# Antibody Fv variants against sulfurtransferase TusA

The target is sulfurtransferase TusA: MRDFDLEIDARGLLCPLPVLRLRKRIADLAPGQVACLIADDPAAHVDVPHFCAEAGYTFEGSDDQDDGTAFFVRRG

The starting Fv, numbered sequentially along each chain: VH: QVQLVQSGAEVKKPGASVKVSCKASGYNFTLYYMHWVRQAPGQGLEWMGRIVPLNDEAKYAPRLQDRVTMTRDTSTSTVYMELSSLRSEDTAVYYCARATFYGMDYWGQGTTVTVSS VL: DVVMTQSPLSLPVTLGQPASISCKSSQSLLSEEGENLVNWFQQRPGQSPRRLIYWASNRDSGVPDRFSGSGSGTDFTLKISRVEAEDVGVYYCMQLLEFPMTFGQGTRLEIK

Backbone model:
Amino acid sequence: MRDFDLEIDARGLLCPLPVLRLRKRIADLAPGQVACLIADDPAAHVDVPHFCAEAGYTFEGSDDQDDGTAFFVRRG
Amino acid sequence: QVQLVQSGAEVKKPGASVKVSCKASGYNFTLYYMHWVRQAPGQGLEWMGRIVPLNDEAKYAPRLQDRVTMTRDTSTSTVYMELSSLRSEDTAVYYCARATFYGMDYWGQGTTVTVSS
Amino acid sequence: DVVMTQSPLSLPVTLGQPASISCKSSQSLLSEEGENLVNWFQQRPGQSPRRLIYWASNRDSGVPDRFSGSGSGTDFTLKISRVEAEDVGVYYCMQLLEFPMTFGQGTRLEIK
């Protein structure tokens, strides 16, 4: 698991809700800090990069795990 | 510029199947969802389902789930919607629509499917 | 399924006058994160639908500022401050909180 400053659990949520939770929670971080969003909706693979592009944040990749995918987003 | 170009009009008999294509250009195909929405003559819009081209995952409206299949071909940036066991009430214009988590933002020109005996 | 109910279903308007379209949902469309997950579309005669408003109040790029959306929870409104001839068509609200996504019945706007 990569290093992160905030873990956001969005398992069980369907598009668009995981990204809405990410958007709300990452706003509390300082620039340069990393959120780890854990989601199990396959649509998050589209939503997270799209959110990053619009917000000016950096999508640092994802790691698959048994119960979903961890997405790493650096606040800009 | 974003374009969604759909296949041409179809006339089918009850019990047949139809497969409508939607070719995307002008954007990164795997960074968006694709929805299918239909509109019966003189009526409103009905959501049929959505495919995620990146990983081929689809979700269908429960009312159509046993008859609809959505697929994609990333090498041609094309999505497909196939509706089987056609009935006269499936007569409609069928639209593909690109989307993000903000919803559908670009729509194809529509494909008229007529089911008549 | 979430039921979206529009009123009026037919809306004749004099050019230059305001228009208002209501959309009510059978359950709240306000997410826990504070966004109202309803969009508005315009379908001009013979054309495909076009998005006007996303998430209740955000006007899409290229949509004239005479269009605005408002509302929260179960009650939503699309307003046109001064109707122009090009605004003729059918307007739909759509919820995107739950699958299946569902549309209102449509409101036909006509110039009288």

All structures and binding effects here are computed rather than measured, and they may be mistaken.

1. What happens with light-chain M101R, at a CDR-L3 position where methionine has no steady contact with the target? Predicted binding is much stronger, and this design becomes the baseline. Arg101 forms a hydrogen bond to the backbone of Cys15 in a target loop. Its long side chain and polar tip probably give it an anchor that methionine cannot supply.

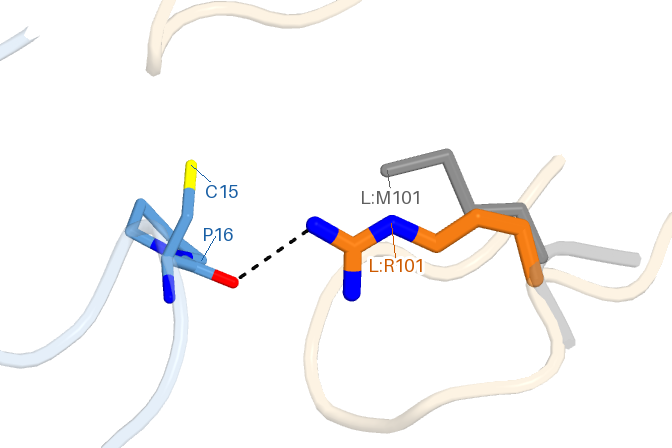
Light-chain M101R, with the old side chain in gray, the new one in orange, and target Cys15 and Pro16 in blue. In every panel, a dashed line is a polar contact in that particular model; the description keeps to bonds found in a majority of the models.

2. Heavy-chain Thr100 in CDR-H3 rests against target His50, so what does T100S do? Predicted binding is about the same, and the baseline stands. Serine only grazes target Asp47 and His50, while light-chain Leu97 gains contact with target Leu17. Threonine's methyl group seems either to contribute little or to be compensated for.

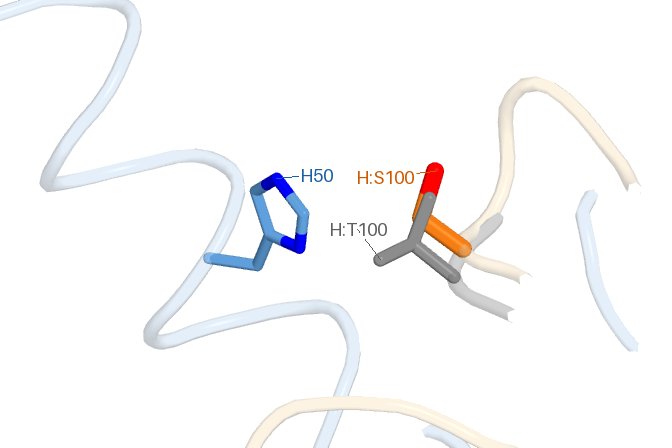
Heavy-chain T100S beside target His50.

3. How does light-chain R101Y fare, replacing the arginine that bonds to the backbone of target Cys15? It is predicted to impair binding, so arginine stays. Tyrosine bonds to the same backbone, and contacts even appear elsewhere, including a salt bridge from heavy-chain Arg50 to target Asp41. The contacts do not explain the decline, but arginine's charge or shape may matter beyond the hydrogen bond itself.

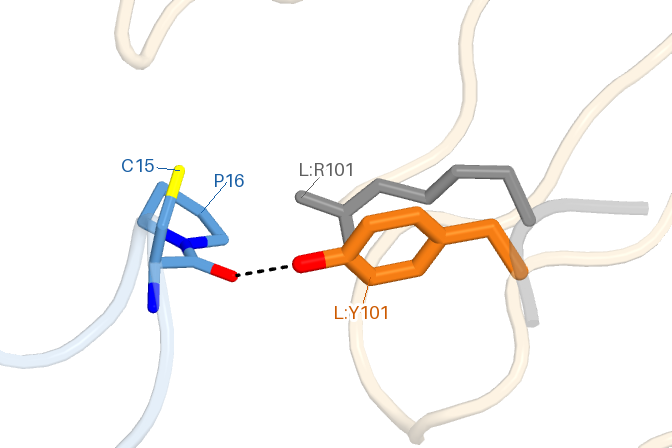
Light-chain R101Y with target Cys15 and Pro16.

4. What follows from pairing heavy-chain R50V and K59I in CDR-H2, where Arg50 brushes target Asp41 and Ala43, and Lys59 brushes target Leu14? Predicted binding hardly moves, and neither change is kept. Val50 has no lasting target contact, and Ile59 meets Leu14 only lightly. Neither positive charge appears essential in this baseline, although opposing effects of the changes could cancel.

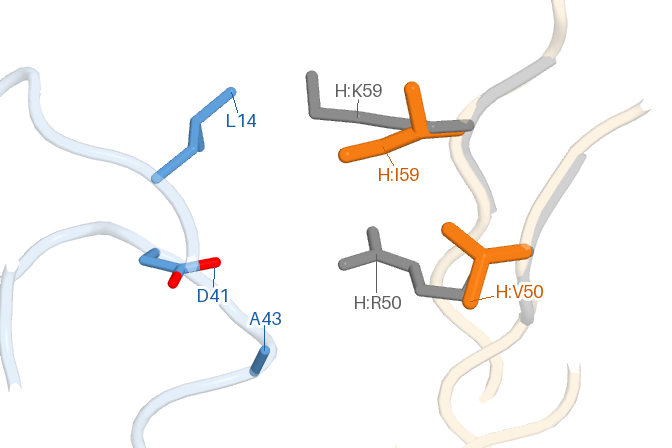
Heavy-chain R50V and K59I with target Leu14, Asp41 and Ala43.

5. In CDR-H3, heavy-chain Phe101 lies against target Pro16, Val19, Asp47, His50 and Phe51, while its neighbor Tyr102 touches and hydrogen-bonds to target Glu54. What do F101P and Y102F do together? Predicted binding is much weaker, and both are dropped. Pro101 reaches only Asp47 and His50. Phe102 still touches Glu54 but cannot bond to it, although light-chain Tyr54 now does, and heavy-chain Glu57 sits near the like charge of target Asp41. Lost hydrophobic contact, proline's backbone constraint and the missing hydroxyl could each contribute.

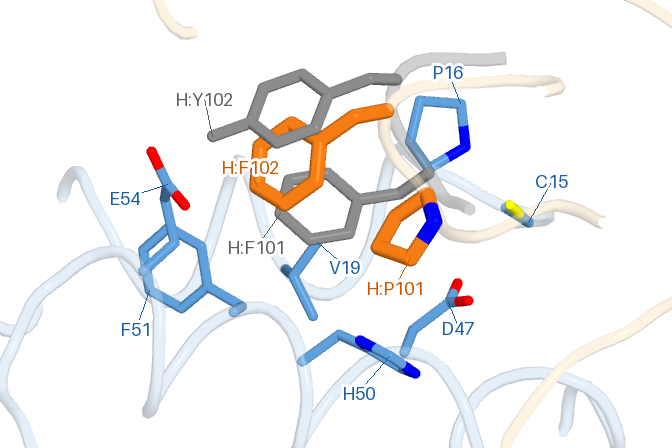
Heavy-chain F101P and Y102F with target residues including Pro16, Val19, Asp47, His50, Phe51 and Glu54.

6. Light-chain Leu96 in CDR-L3 just reaches target Cys15 and Pro16, so what comes of enlarging it with L96F? The design is level with the baseline in predicted binding, and leucine stays. Phe96 settles against Pro16, while light-chain Leu97 and Phe99 gain contact with target Leu17 and Cys15, respectively. Extra contact around this loop apparently brings no net benefit.

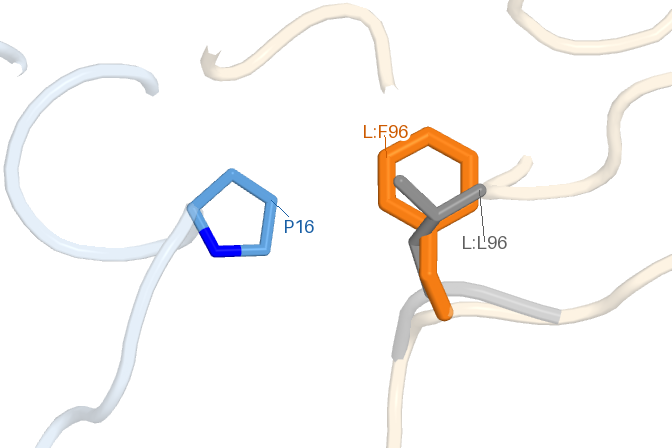
Light-chain L96F beside target Pro16.

7. What about heavy-chain L54V, which shortens a CDR-H2 side chain lying against target His45? Predicted binding is essentially unchanged, and the baseline holds. Valine only skims target His45 and Val46. Heavy-chain Val52 gains contact with target Pro42, while heavy-chain Tyr33 loses its packing against target Asp47. The position seems to accept either size of hydrophobic side chain.

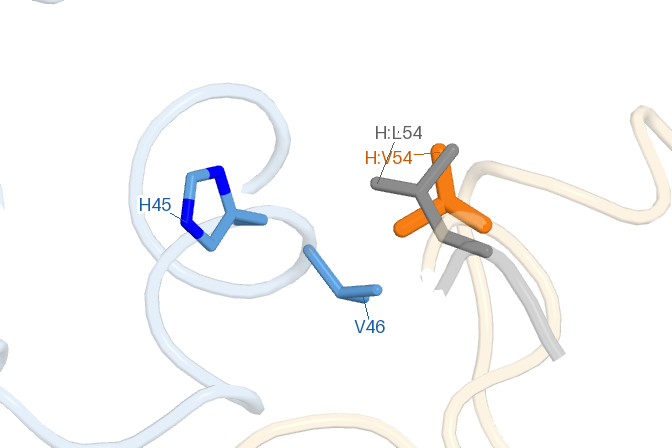
Heavy-chain L54V with target His45 and Val46.

8. Heavy-chain Leu31 in CDR-H1 lightly meets target Val46 and His50, and heavy-chain Asn55 in CDR-H2 hydrogen-bonds to the backbone of target Pro42. Where do L31S and N55V lead? Together they are predicted to improve binding, and both enter the baseline. Ser31 keeps the same faint contacts, while Val55 gives up the hydrogen bond and leans on target His45. Nonpolar packing may suit this spot better than a bond that competes with water, but neither change can be credited alone.

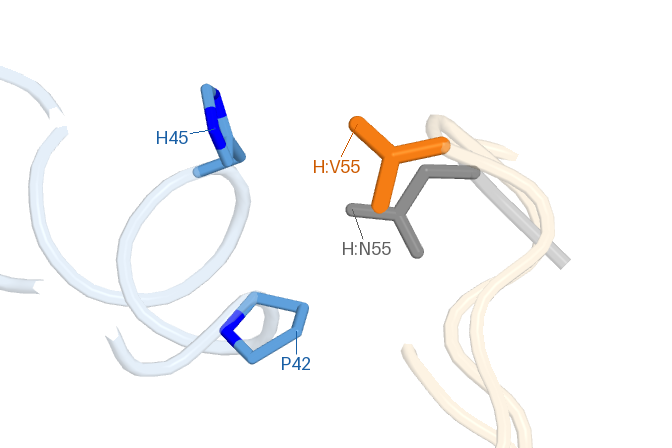
Heavy-chain N55V with target Pro42 and His45.

9. How does light-chain F99Y affect a CDR-L3 ring that sits against target Leu14? Predicted binding stays much as it is, and the change is not carried forward. Tyr99 covers Leu14 too, which suggests that the shared aromatic ring supplies the contact and the hydroxyl adds little.

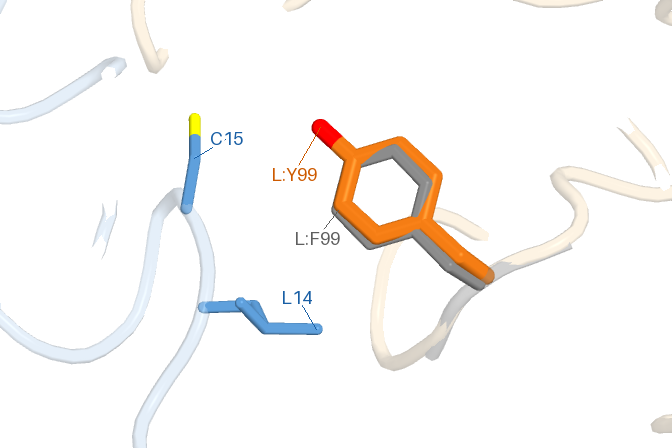
Light-chain F99Y with target Leu14 and Cys15.

10. What results from combining heavy-chain F101W with light-chain E32Q? The phenylalanine spans target Pro16, Val19, Asp47, His50 and Phe51, while the CDR-L1 glutamate makes a salt bridge with target Arg21 and a backbone hydrogen bond with target Lys24. Predicted binding is comparable, so the baseline remains. Trp101 trades His50 for target Leu20 and adds a backbone hydrogen bond with Asp47. Gln32 keeps the Lys24 bond but loses the salt bridge. Both changes may be tolerated, or one may offset the other.

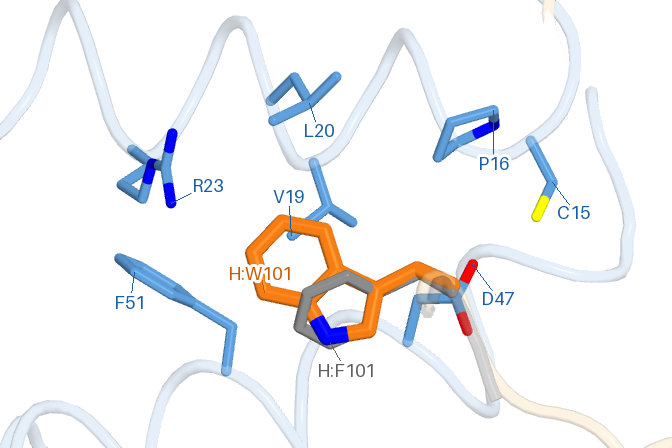
Heavy-chain F101W with target residues including Pro16, Val19, Leu20, Asp47 and Phe51.

11. Light-chain Leu37 in CDR-L1 contacts target Pro16 and Leu20, so what does L37Y bring? It is predicted to impair binding severely, and leucine is retained. Tyr37 touches the same residues, but other contacts disappear: heavy-chain Tyr33 with target Cys15, light-chain Glu35 with target Leu20, and the salt bridge from light-chain Glu32 to target Arg21. The bulkier ring probably shifts the fit across the interface.

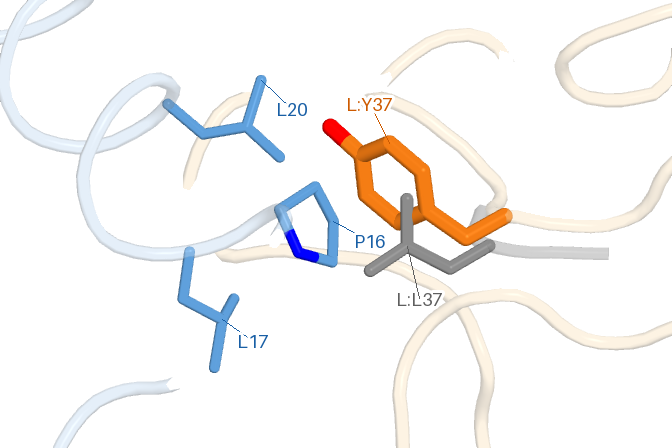
Light-chain L37Y with target Pro16, Leu17 and Leu20.

12. Heavy-chain Tyr33 in CDR-H1 touches target Cys15, Ala43, Val46 and Asp47, and hydrogen-bonds to that aspartate. What is the effect of Y33A? Predicted binding is stronger, and this design becomes the baseline. Alanine retains only a glancing contact with Val46, so the contacts do not account for the gain. Perhaps the ring crowds its surroundings, or burying its hydroxyl costs more than the bond returns.

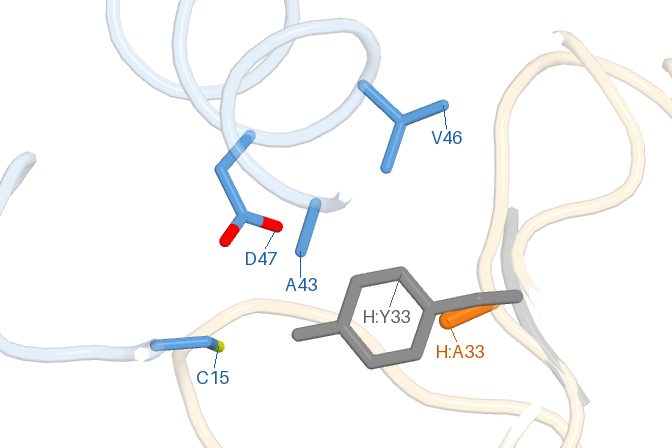
Heavy-chain Y33A with target Cys15, Ala43, Val46 and Asp47.

13. What does heavy-chain T30E do by adding a negative charge to CDR-H1, where threonine scarcely reaches target Val46? It leaves predicted binding about level and is not adopted. Glu30 has the same marginal contact and forms no salt bridge, so its charge probably remains in solvent.

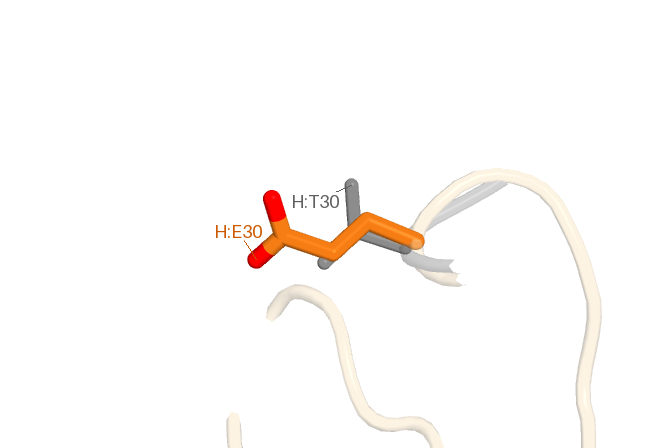
Heavy-chain T30E, with no target residue near enough to be drawn.

14. Next door, heavy-chain Ser31 also grazes target Val46, so how does S31Y compare? There is no clear difference in predicted binding, and serine stays. Even the large tyrosine only brushes Val46. Leucine, serine and tyrosine all make little contact here, which suggests a position on the fringe of the interface.

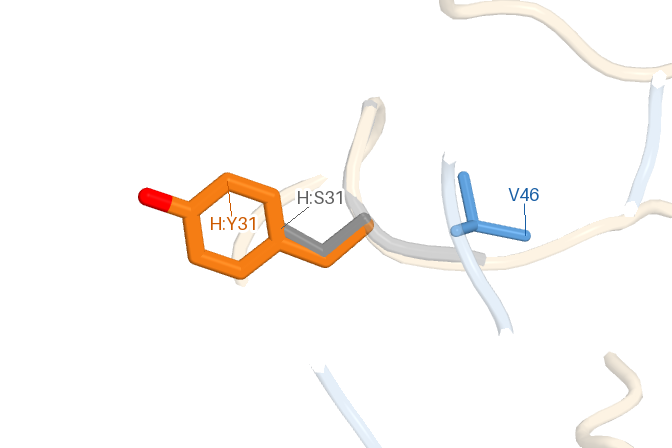
Heavy-chain S31Y beside target Val46.

15. Light-chain Glu33 in CDR-L1 lies along target Leu20, Arg21 and Lys24, forming a salt bridge with Arg21. What happens with E33L? Predicted binding is similar, and the baseline is kept. Leucine contacts target Leu20, Arg23 and Lys24. Light-chain Glu35 loses its Leu20 contact and Arg23 salt bridge, while heavy-chain Tyr102 gains a hydrogen bond to Arg23 and light-chain Glu32 presses against Arg21. The new interactions plausibly balance the lost charge pairs.

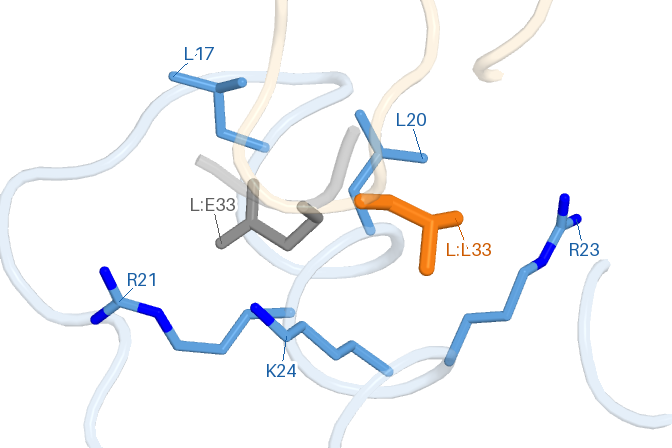
Light-chain E33L with target Leu17, Leu20, Arg21, Arg23 and Lys24.

16. What does light-chain E35Y do in CDR-L1, where glutamate touches target Leu20 and Arg23 and pairs with the arginine's charge? Predicted binding holds roughly steady, and glutamate remains. Tyr35 touches both residues and replaces the salt bridge with a hydrogen bond, while light-chain Glu32 loses its backbone bond with target Lys24. A neutral polar partner seems to serve Arg23 about as well as a charged one.

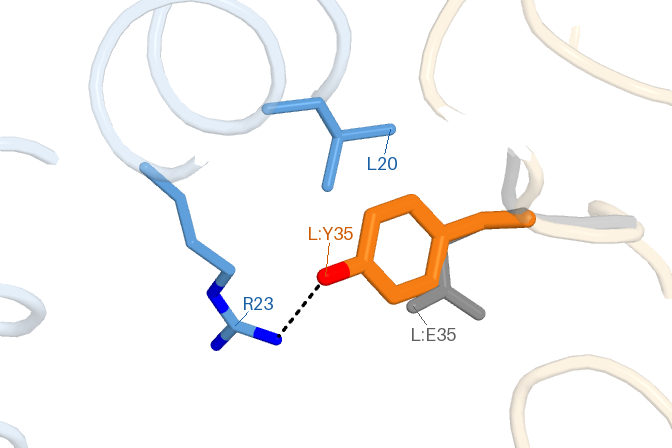
Light-chain E35Y with target Leu20 and Arg23.

The best of the series is design 12, which carries light-chain M101R and heavy-chain L31S, Y33A and N55V. Its predicted binding is much stronger than that of the starting Fv, and its interface is modelled with confidence.

Its sequence is: VH: QVQLVQSGAEVKKPGASVKVSCKASGYNFTSYAMHWVRQAPGQGLEWMGRIVPLVDEAKYAPRLQDRVTMTRDTSTSTVYMELSSLRSEDTAVYYCARATFYGMDYWGQGTTVTVSS VL: DVVMTQSPLSLPVTLGQPASISCKSSQSLLSEEGENLVNWFQQRPGQSPRRLIYWASNRDSGVPDRFSGSGSGTDFTLKISRVEAEDVGVYYCMQLLEFPRTFGQGTRLEIK

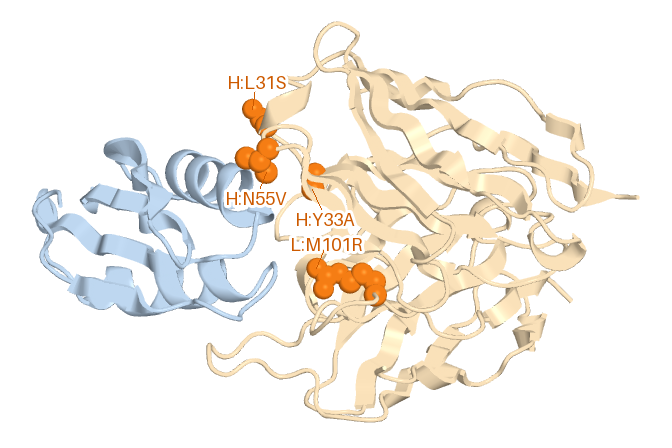
The whole final complex, with the target in pale blue, the binder in pale orange, and side chains that differ from the start as orange spheres.

What, then, does TusA want from a binder? At the target loop from Leu14 to Pro16, the predictions favor arginine at light-chain 101 over methionine or tyrosine, bonded to the Cys15 backbone. Either phenylalanine or tyrosine at light-chain 99 can cover Leu14. Across target Pro16, Val19, Asp47, His50 and Phe51, they favor keeping an aromatic ring at heavy-chain 101, with heavy-chain Tyr102 bonded to target Glu54, although the contributions of these neighbors are not separated.

Around target Pro42 to Asp47, the predictions prefer alanine to tyrosine at heavy-chain 33, and they favor heavy-chain Val55 in combination with Ser31. Heavy-chain Val52, Leu54 and Val55 give this patch a nonpolar partner. Along the target helix bearing Leu20, Arg21, Arg23 and Lys24, the favored design covers the leucine with light-chain Leu37 and Trp55 and meets the positive charges with light-chain Glu32, Glu33 and Glu35. No single one of those glutamates appears indispensable.

The predictions argue most strongly against tyrosine at light-chain 37 and against combining proline at heavy-chain 101 with phenylalanine at 102. They give little reason to add charge or bulk at heavy-chain 30 and 31, or to pursue extra contacts for their own sake: a side chain's fit appears to matter more than how much of the target it touches.